# Side-chain swaps in an antibody Fv against a Bacillota carrier domain

An aspartate in a short loop stands out at this site, with more acidic residues around it and a phenylalanine on the adjoining helix. The target is a carrier domain-containing protein from Bacillota, and the binder is an antibody Fv. Structures and outcomes are all computed, so every statement about binding is a prediction rather than a measurement.

Target: MTDVKDFVYETVAKAFGIPVAKVNDQLNLLADLDAKSTNYFPIINDIDDEYDLDLQYQEFRTRCTTVGDIIKLVEEEI

Starting Fv: VH: EVKLQESGPSLVKPSQTLSLTCSVTGDTSKVRHVSWIRQFPGNRLEYMGFVSLSGDTYYNPSLKSRISITRDTSKNQYYLDLNSVTTEDTAVYYCANRRGRYWGQGTTVTVSS VL: DIELTQSPATLSVTPGNSVSISCRASQSLSEGGIDFNLFWYQQKSHESPRLLIKYGSELFSGIPSRFSGSGSGTDFTLSINSVETEDLAVYFCQQSFEYPRTFGGGTKLEIK

Predicted complex (target, then binder):
């Protein structure tokens, strides 16, 4: 029942140490947030734990340019 | 609360097919992959494979296509079939979610003439 | 397959003392420079495995804080600070770097 969008927003905000109000679908993980492995893995781990998924780091890096891309990926997998 | 429960025969003859069921009850939204893991006498654990809710599967190559893992989403049941068993397949069989948070209690299967 | 070698095979300890259990992988478990692909399980007699440590060092919910995990690359450690009699069990490491998932051979913790 947890809205995937709300969960992903909270997860991204936590991973980057920013207020959730600053997160939107167009936010670019690399260009806007300077994402590193130390940011990607907590996001992947939290999503995998919440939804019982097995997201692959390399595929996640490749497919998820923006926060909106993360939401789309999770929605496809559930 | 999520519960996983294995069921099936405790004795199977060599060359037969071992068939087990994993039933998932409670908050089933917490389980989207079911893995089968077996534990041999002497404690060694072997990951056998998984099936997802979407029907995707993985099988350990060590089982050489003897294995089939399937599911019935309407019953929240997941099935293990292991063909052409030998005494070396004697083990305790567990089902678990992929993240390893929820395990069944295990079911002992002996393969013997 | 990735082989996990645990040592020691058996450990005997007086309650209140601390112990460490080693898990060594046949190849690095690092992914993207991060060592999250190692998990620890506890298995008491006649029970299924119980998750203790996820992602190398993260304590699973409900597990006492005397348990901790550390390590990187090929070398990982489970530590139990101030062992209690209820900690009598076999301990397994498990890698999540690749399929098939593999487990260490186990370490039996005995209480003196």

H: and L: mark heavy- and light-chain residues, and target residues have no prefix. Numbering is sequential along each chain, not by an antibody scheme.

At the start, H:R32, H:H33 and H:N97 surround that aspartate, D52, while CDR-L1 lies against S37, T38 and F41. Each variant is built on the incumbent, the best design so far.

## L:E31->D and L:G32->T

Of the two designs, the incumbent is by far the better predicted binder. In its CDR-L1, L:E31 rests against F41 and Y57, and the L:G32 backbone hydrogen-bonds to S37. The variant has no reliable pose. Aspartate shortens the reach and threonine restricts the backbone, so either could be responsible.

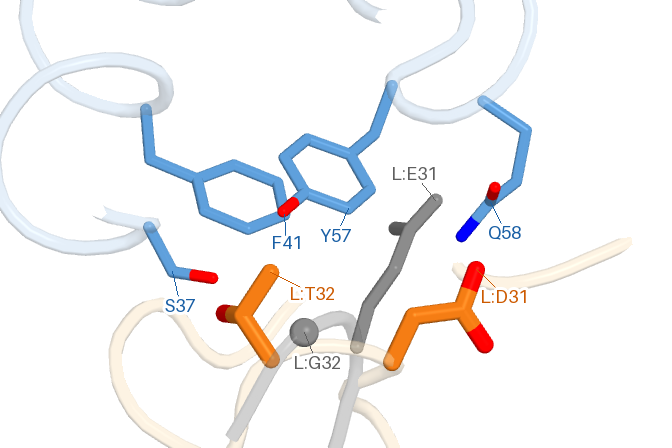
L:G32->T and L:E31->D, overlaid on the earlier pose near S37, F41 and Y57, with old side chains gray, new ones orange and target residues blue. These views use one predicted model apiece and draw its polar contacts as dashes; the text counts only contacts that most of the models share.

## H:V31->L

Computationally, this variant binds comparably to the incumbent, which stays. Valine and leucine alike only graze D52 from CDR-H1, so the extra carbon seems to have little to do. H:K30 gains a salt bridge to E50, while H:R32 loses its hydrogen bond to the Y51 backbone.

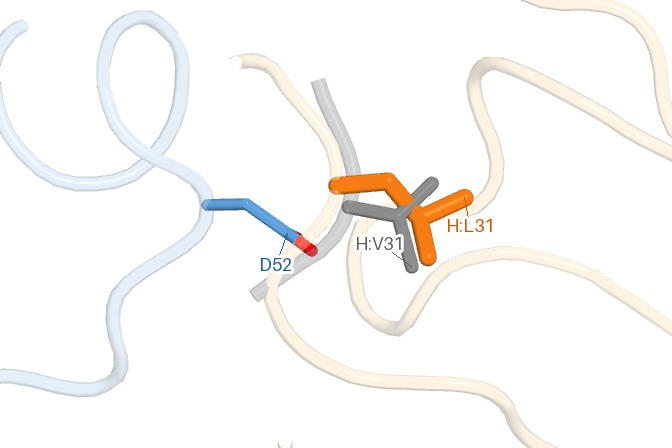
H:V31->L beside D52.

## L:F36->L and L:Y99->H

Modelling this pair suggests poorer binding. In the incumbent, L:F36 meets F41, and L:Y99 in CDR-L3 hydrogen-bonds to D54. The shorter histidine may not reach D54, but the variant's pose is too uncertain to separate the swaps.

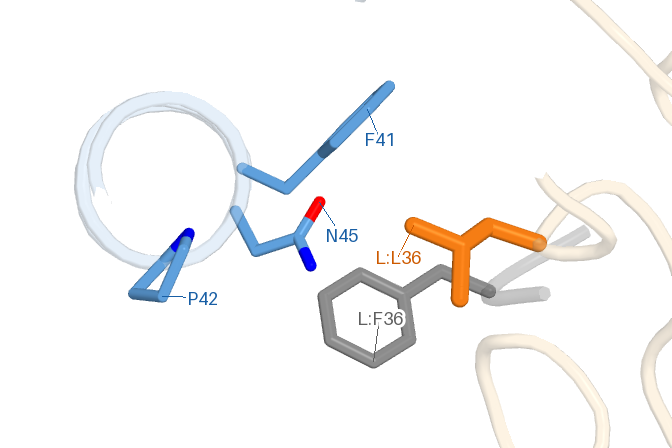
L:F36->L near F41, P42 and N45.

## L:I34->P

The variant bearing this swap is predicted to underperform the incumbent badly. L:I34 covers S37, T38 and F41, and with proline no dependable pose emerges. A shorter side chain and a constrained backbone may change how CDR-L1 sits on this helix.

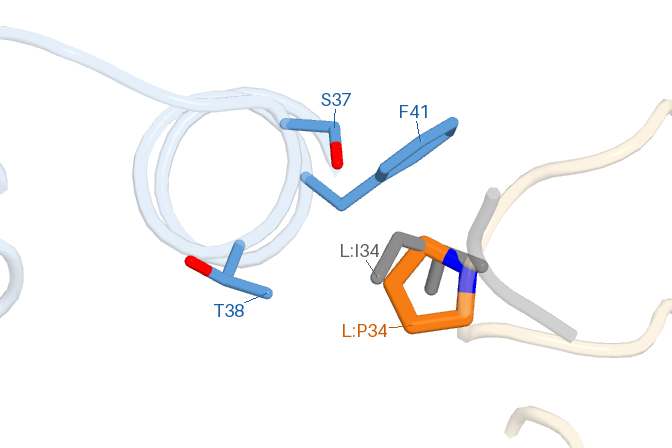
L:I34->P near S37, T38 and F41.

## L:F36->Y and L:Y99->W

Relative to the incumbent, these swaps make a much poorer predicted binder. Tyrosine adds a hydroxyl to the ring facing F41, and tryptophan replaces the hydroxyl that bonds to D54 with a bulkier ring system. Either might disrupt the fit, and the model settles on no clear pose.

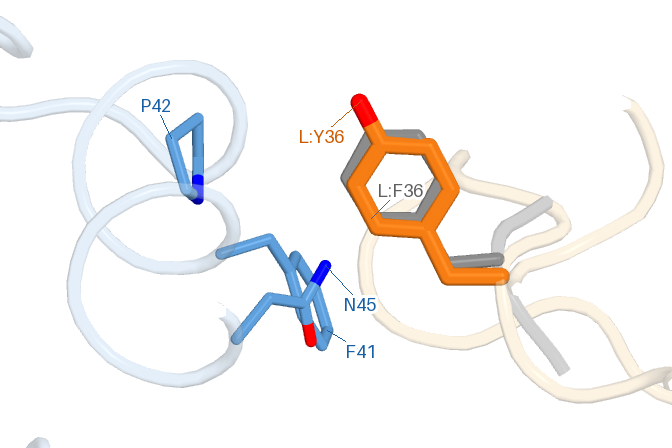
L:F36->Y near F41, P42 and N45.

## H:R99->K

Between variant and incumbent, the better predicted binder is the variant, so H:K99 carries forward. In CDR-H3, arginine lies against D48 and D52 and forms salt bridges with D48 and D49. Lysine confines its packing and charge pairing to D48, and H:K30 picks up E50.

The smaller cation may fit this acidic patch more easily. The contacts do not settle the matter, since the E50 bridge also appears with H:V31->L, without a predicted gain.

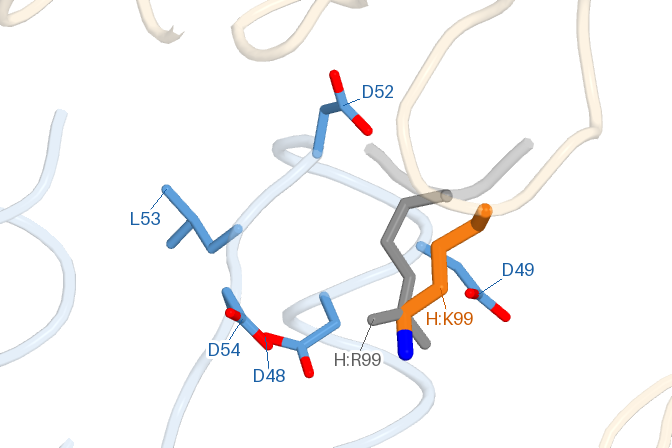
H:R99->K among D48, D49, D52, L53 and D54.

## L:F36->M and L:Y55->E

In the calculation, this variant binds very unfavorably compared with the incumbent. L:Y55 in CDR-L2 lies over N45 and D49, hydrogen-bonding to the former's backbone and the latter's side chain. Glutamate removes the ring and would put like charge beside D49, a plausible penalty. Methionine also changes the residue facing F41, and no trustworthy pose is available to apportion the loss.

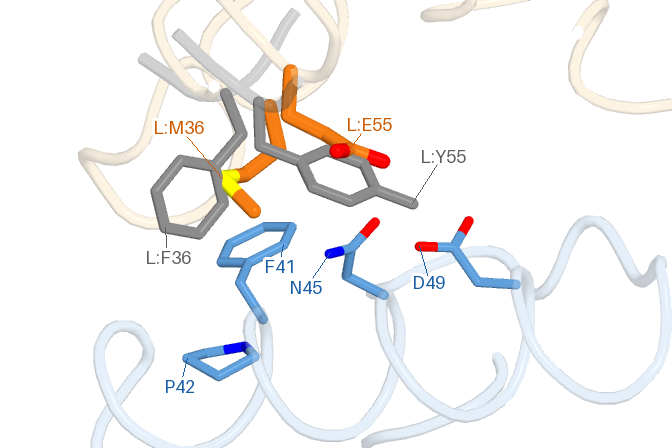
L:Y55->E and L:F36->M near F41, P42, N45 and D49.

## H:V31->H and L:E31->L

The prediction for this pair is poorer binding. Leucine keeps the glutamate's F41 contact and adds Y57, while histidine, like valine, just brushes D52. However, H:R32 and H:H33 lose their hydrogen bonds to D52. New H:H33 packing and an H:K99 backbone bond to that residue apparently do not compensate.

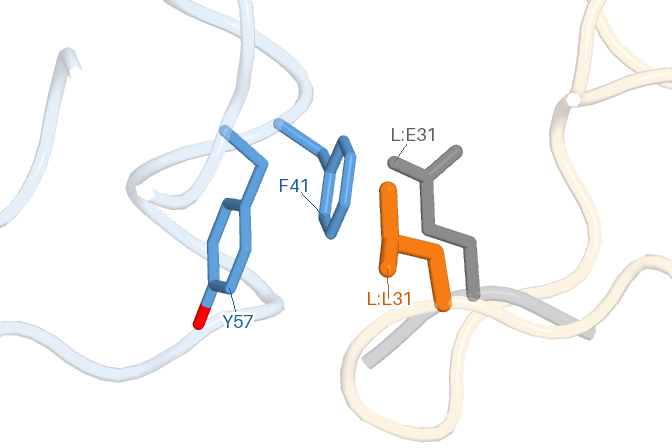
L:E31->L beside F41 and Y57.

## L:E31->L and L:S57->T

This variant is computed to underperform the incumbent. Leucine still touches F41, and neither serine nor threonine at L:57 in CDR-L2 holds a steady contact. The L:G32 backbone bond to S37 disappears, though H:R101 gains a salt bridge to E50. Leucine at L:31 now features in both losing pairs that contain it, which casts suspicion on it without isolating it.

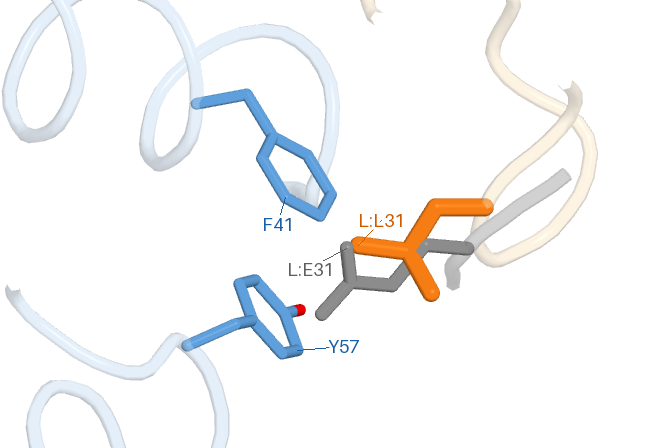
L:E31->L with F41 and Y57.

## H:N97->S

Against the incumbent, this swap yields a poorer predicted binder. The CDR-H3 asparagine packs against D52 and hydrogen-bonds to it, whereas serine has no lasting target contact. The H:K30 bridge to E50 also goes. Serine can donate a hydrogen bond but is probably too short to do so here.

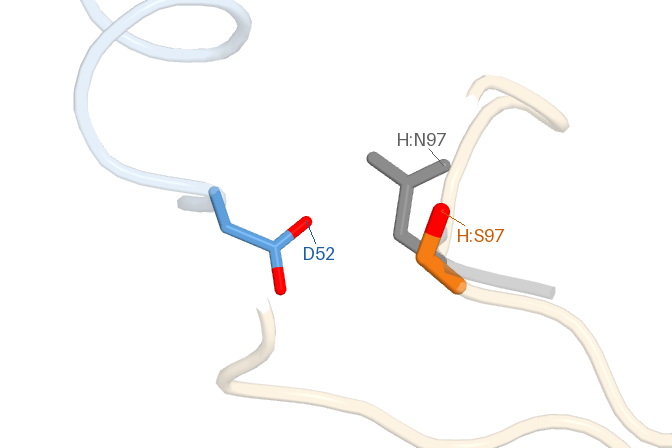
H:N97->S beside D52.

## H:K30->R and L:K54->L

Of the two, the incumbent is expected to bind better. Arginine at H:30 gives up the E50 salt bridge and only skims D52. Leucine at framework position L:54 cannot pair with D49 as lysine does, and hardly reaches it. The lost charge pairing probably outweighs new packing of L:Y99 against D54.

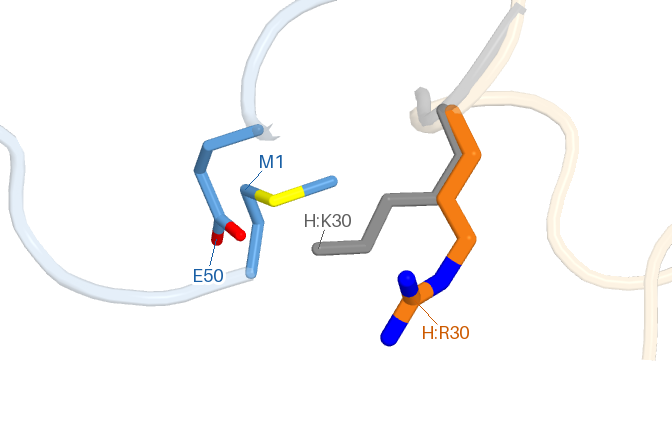
H:K30->R near M1 and E50.

## H:S54->K and H:R101->H

Computationally, this variant binds favorably compared with the incumbent, and both swaps carry forward. Serine in CDR-H2 makes no stable contact, but lysine reaches E77, lying against it and forming a salt bridge. In CDR-H3, histidine trades arginine's hydrogen bond to the D49 backbone for packing against D49. Engaging another acidic residue is an attractive explanation, though neither swap is tested alone.

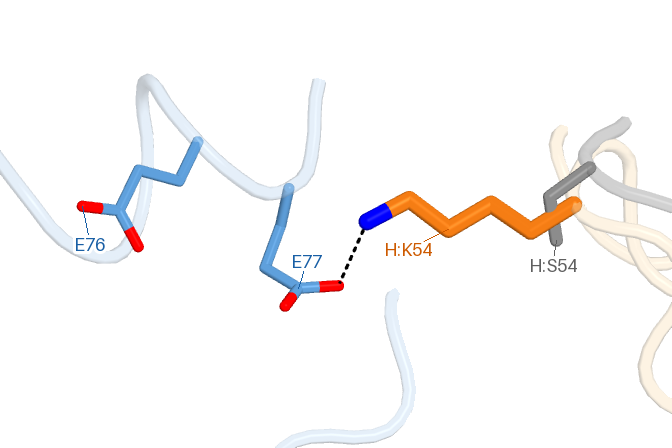
H:S54->K near E76 and E77.

## H:R32->N and L:F36->V

Modelling suggests better binding, and this variant becomes the incumbent. Asparagine keeps the backbone bond and packing to D52, drops arginine's contacts with Y51 and I78, and touches L53. Valine still meets F41, so an aromatic ring is not required at L:36.

Elsewhere, the H:K99 backbone bonds to D52, L:E31 reaches Y57, and L:R101 pairs with D54. H:K54 loses its E77 salt bridge and L:I34 leaves T38. Smaller side chains may let the loops settle differently, but the credit belongs to the pair.

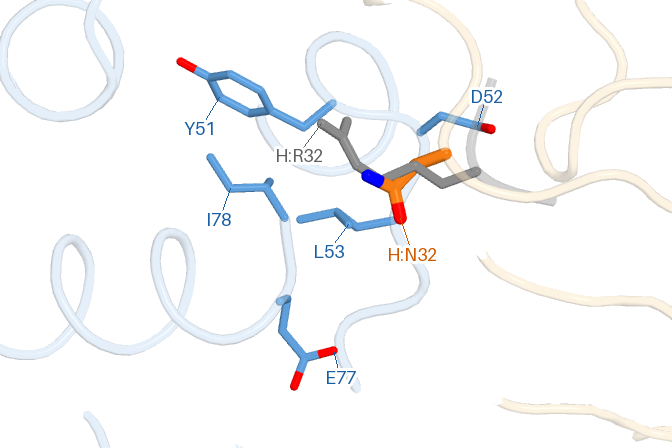
H:R32->N among Y51, D52, L53, E77 and I78.

## L:E31->Y and L:I34->P

The variant bearing these swaps falls short of the incumbent in the prediction. Tyrosine fails to keep the glutamate's hold on F41 and Y57. Proline does lie against S37, T38 and F41 here, but L:G32 loses its bond to S37, L:V36 leaves F41, and H:H33 leaves L53. A displaced CDR-L1 may cost more than H:K99 gains through a salt bridge to D49.

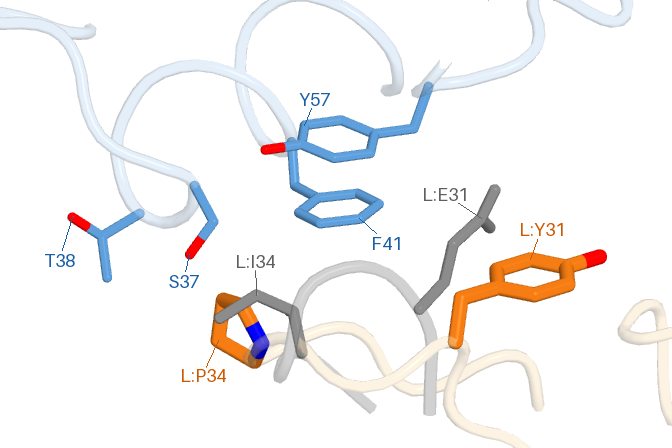
L:I34->P and L:E31->Y near S37, T38, F41 and Y57.

## L:E31->D and L:N37->R

Relative to the incumbent, this pair makes a poorer predicted binder. Aspartate keeps the charge but loses F41 and Y57, suggesting that glutamate's length matters. Arginine in CDR-L1 replaces an asparagine with no steady contact and only grazes N45. H:K99 again pairs with D49, but the L:G32 bond to S37, the L:V36 contact with F41 and the L:Y55 bond to the N45 backbone are lost.

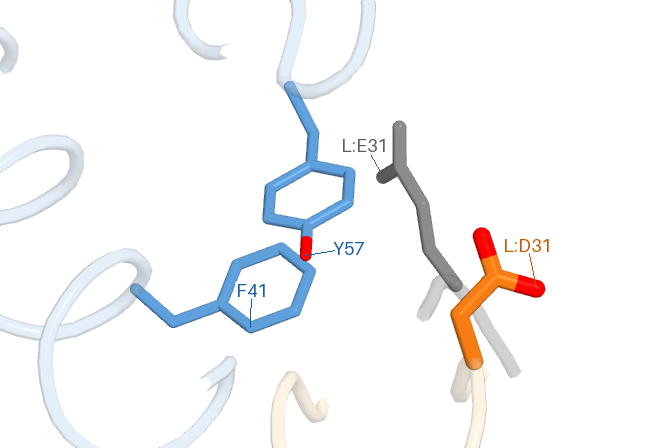
L:E31->D near F41 and Y57.

## The final design

The best design carries H:R32->N, H:S54->K, H:R99->K, H:R101->H and L:F36->V. Its predicted binding is far better than that of the starting Fv, and its interface is modelled with confidence.

Final Fv: VH: EVKLQESGPSLVKPSQTLSLTCSVTGDTSKVNHVSWIRQFPGNRLEYMGFVSLKGDTYYNPSLKSRISITRDTSKNQYYLDLNSVTTEDTAVYYCANRKGHYWGQGTTVTVSS VL: DIELTQSPATLSVTPGNSVSISCRASQSLSEGGIDVNLFWYQQKSHESPRLLIKYGSELFSGIPSRFSGSGSGTDFTLSINSVETEDLAVYFCQQSFEYPRTFGGGTKLEIK

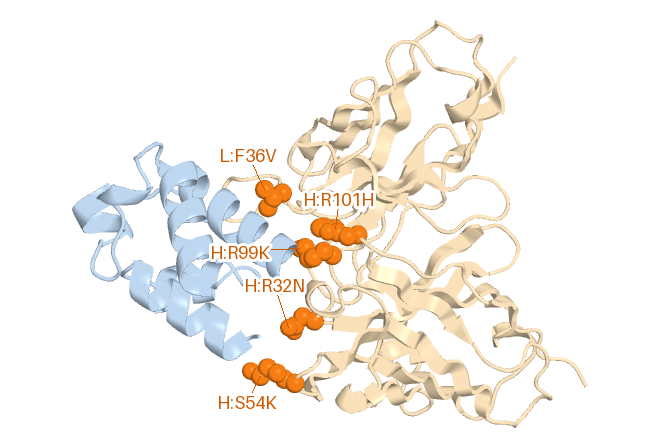
The final complex, with the target pale blue, the binder pale orange and the side chains that differ from the start as orange spheres.

## What this target wants

The predictions favor polar groups gathered around D52: backbone bonds from H:N32, H:H33, H:R98 and H:K99, plus an asparagine at H:97. The surrounding acids suit well-placed donors and cations. H:K30 pairs with E50, L:K54 with D49, and H:R98 and L:R101 with D54, while L:Y55 and L:Y99 hydrogen-bond to D49 and D54 respectively. H:K54 lies against E77 and bonds to the E76 backbone. More salt bridges are not automatically better, as lysine is preferred over arginine at H:99 beside D48.

Around F41, the predictions favor glutamate's reach at L:31, glycine at L:32 with its backbone bond to S37, isoleucine at L:34 and a small hydrophobe at L:36, the last supported only as part of a pair.

Single swaps argue against proline at L:34 and serine at H:97. Paired swaps caution, less directly, against replacing L:E31, L:Y55 or L:Y99, and against giving up the lysines facing E50 and D49.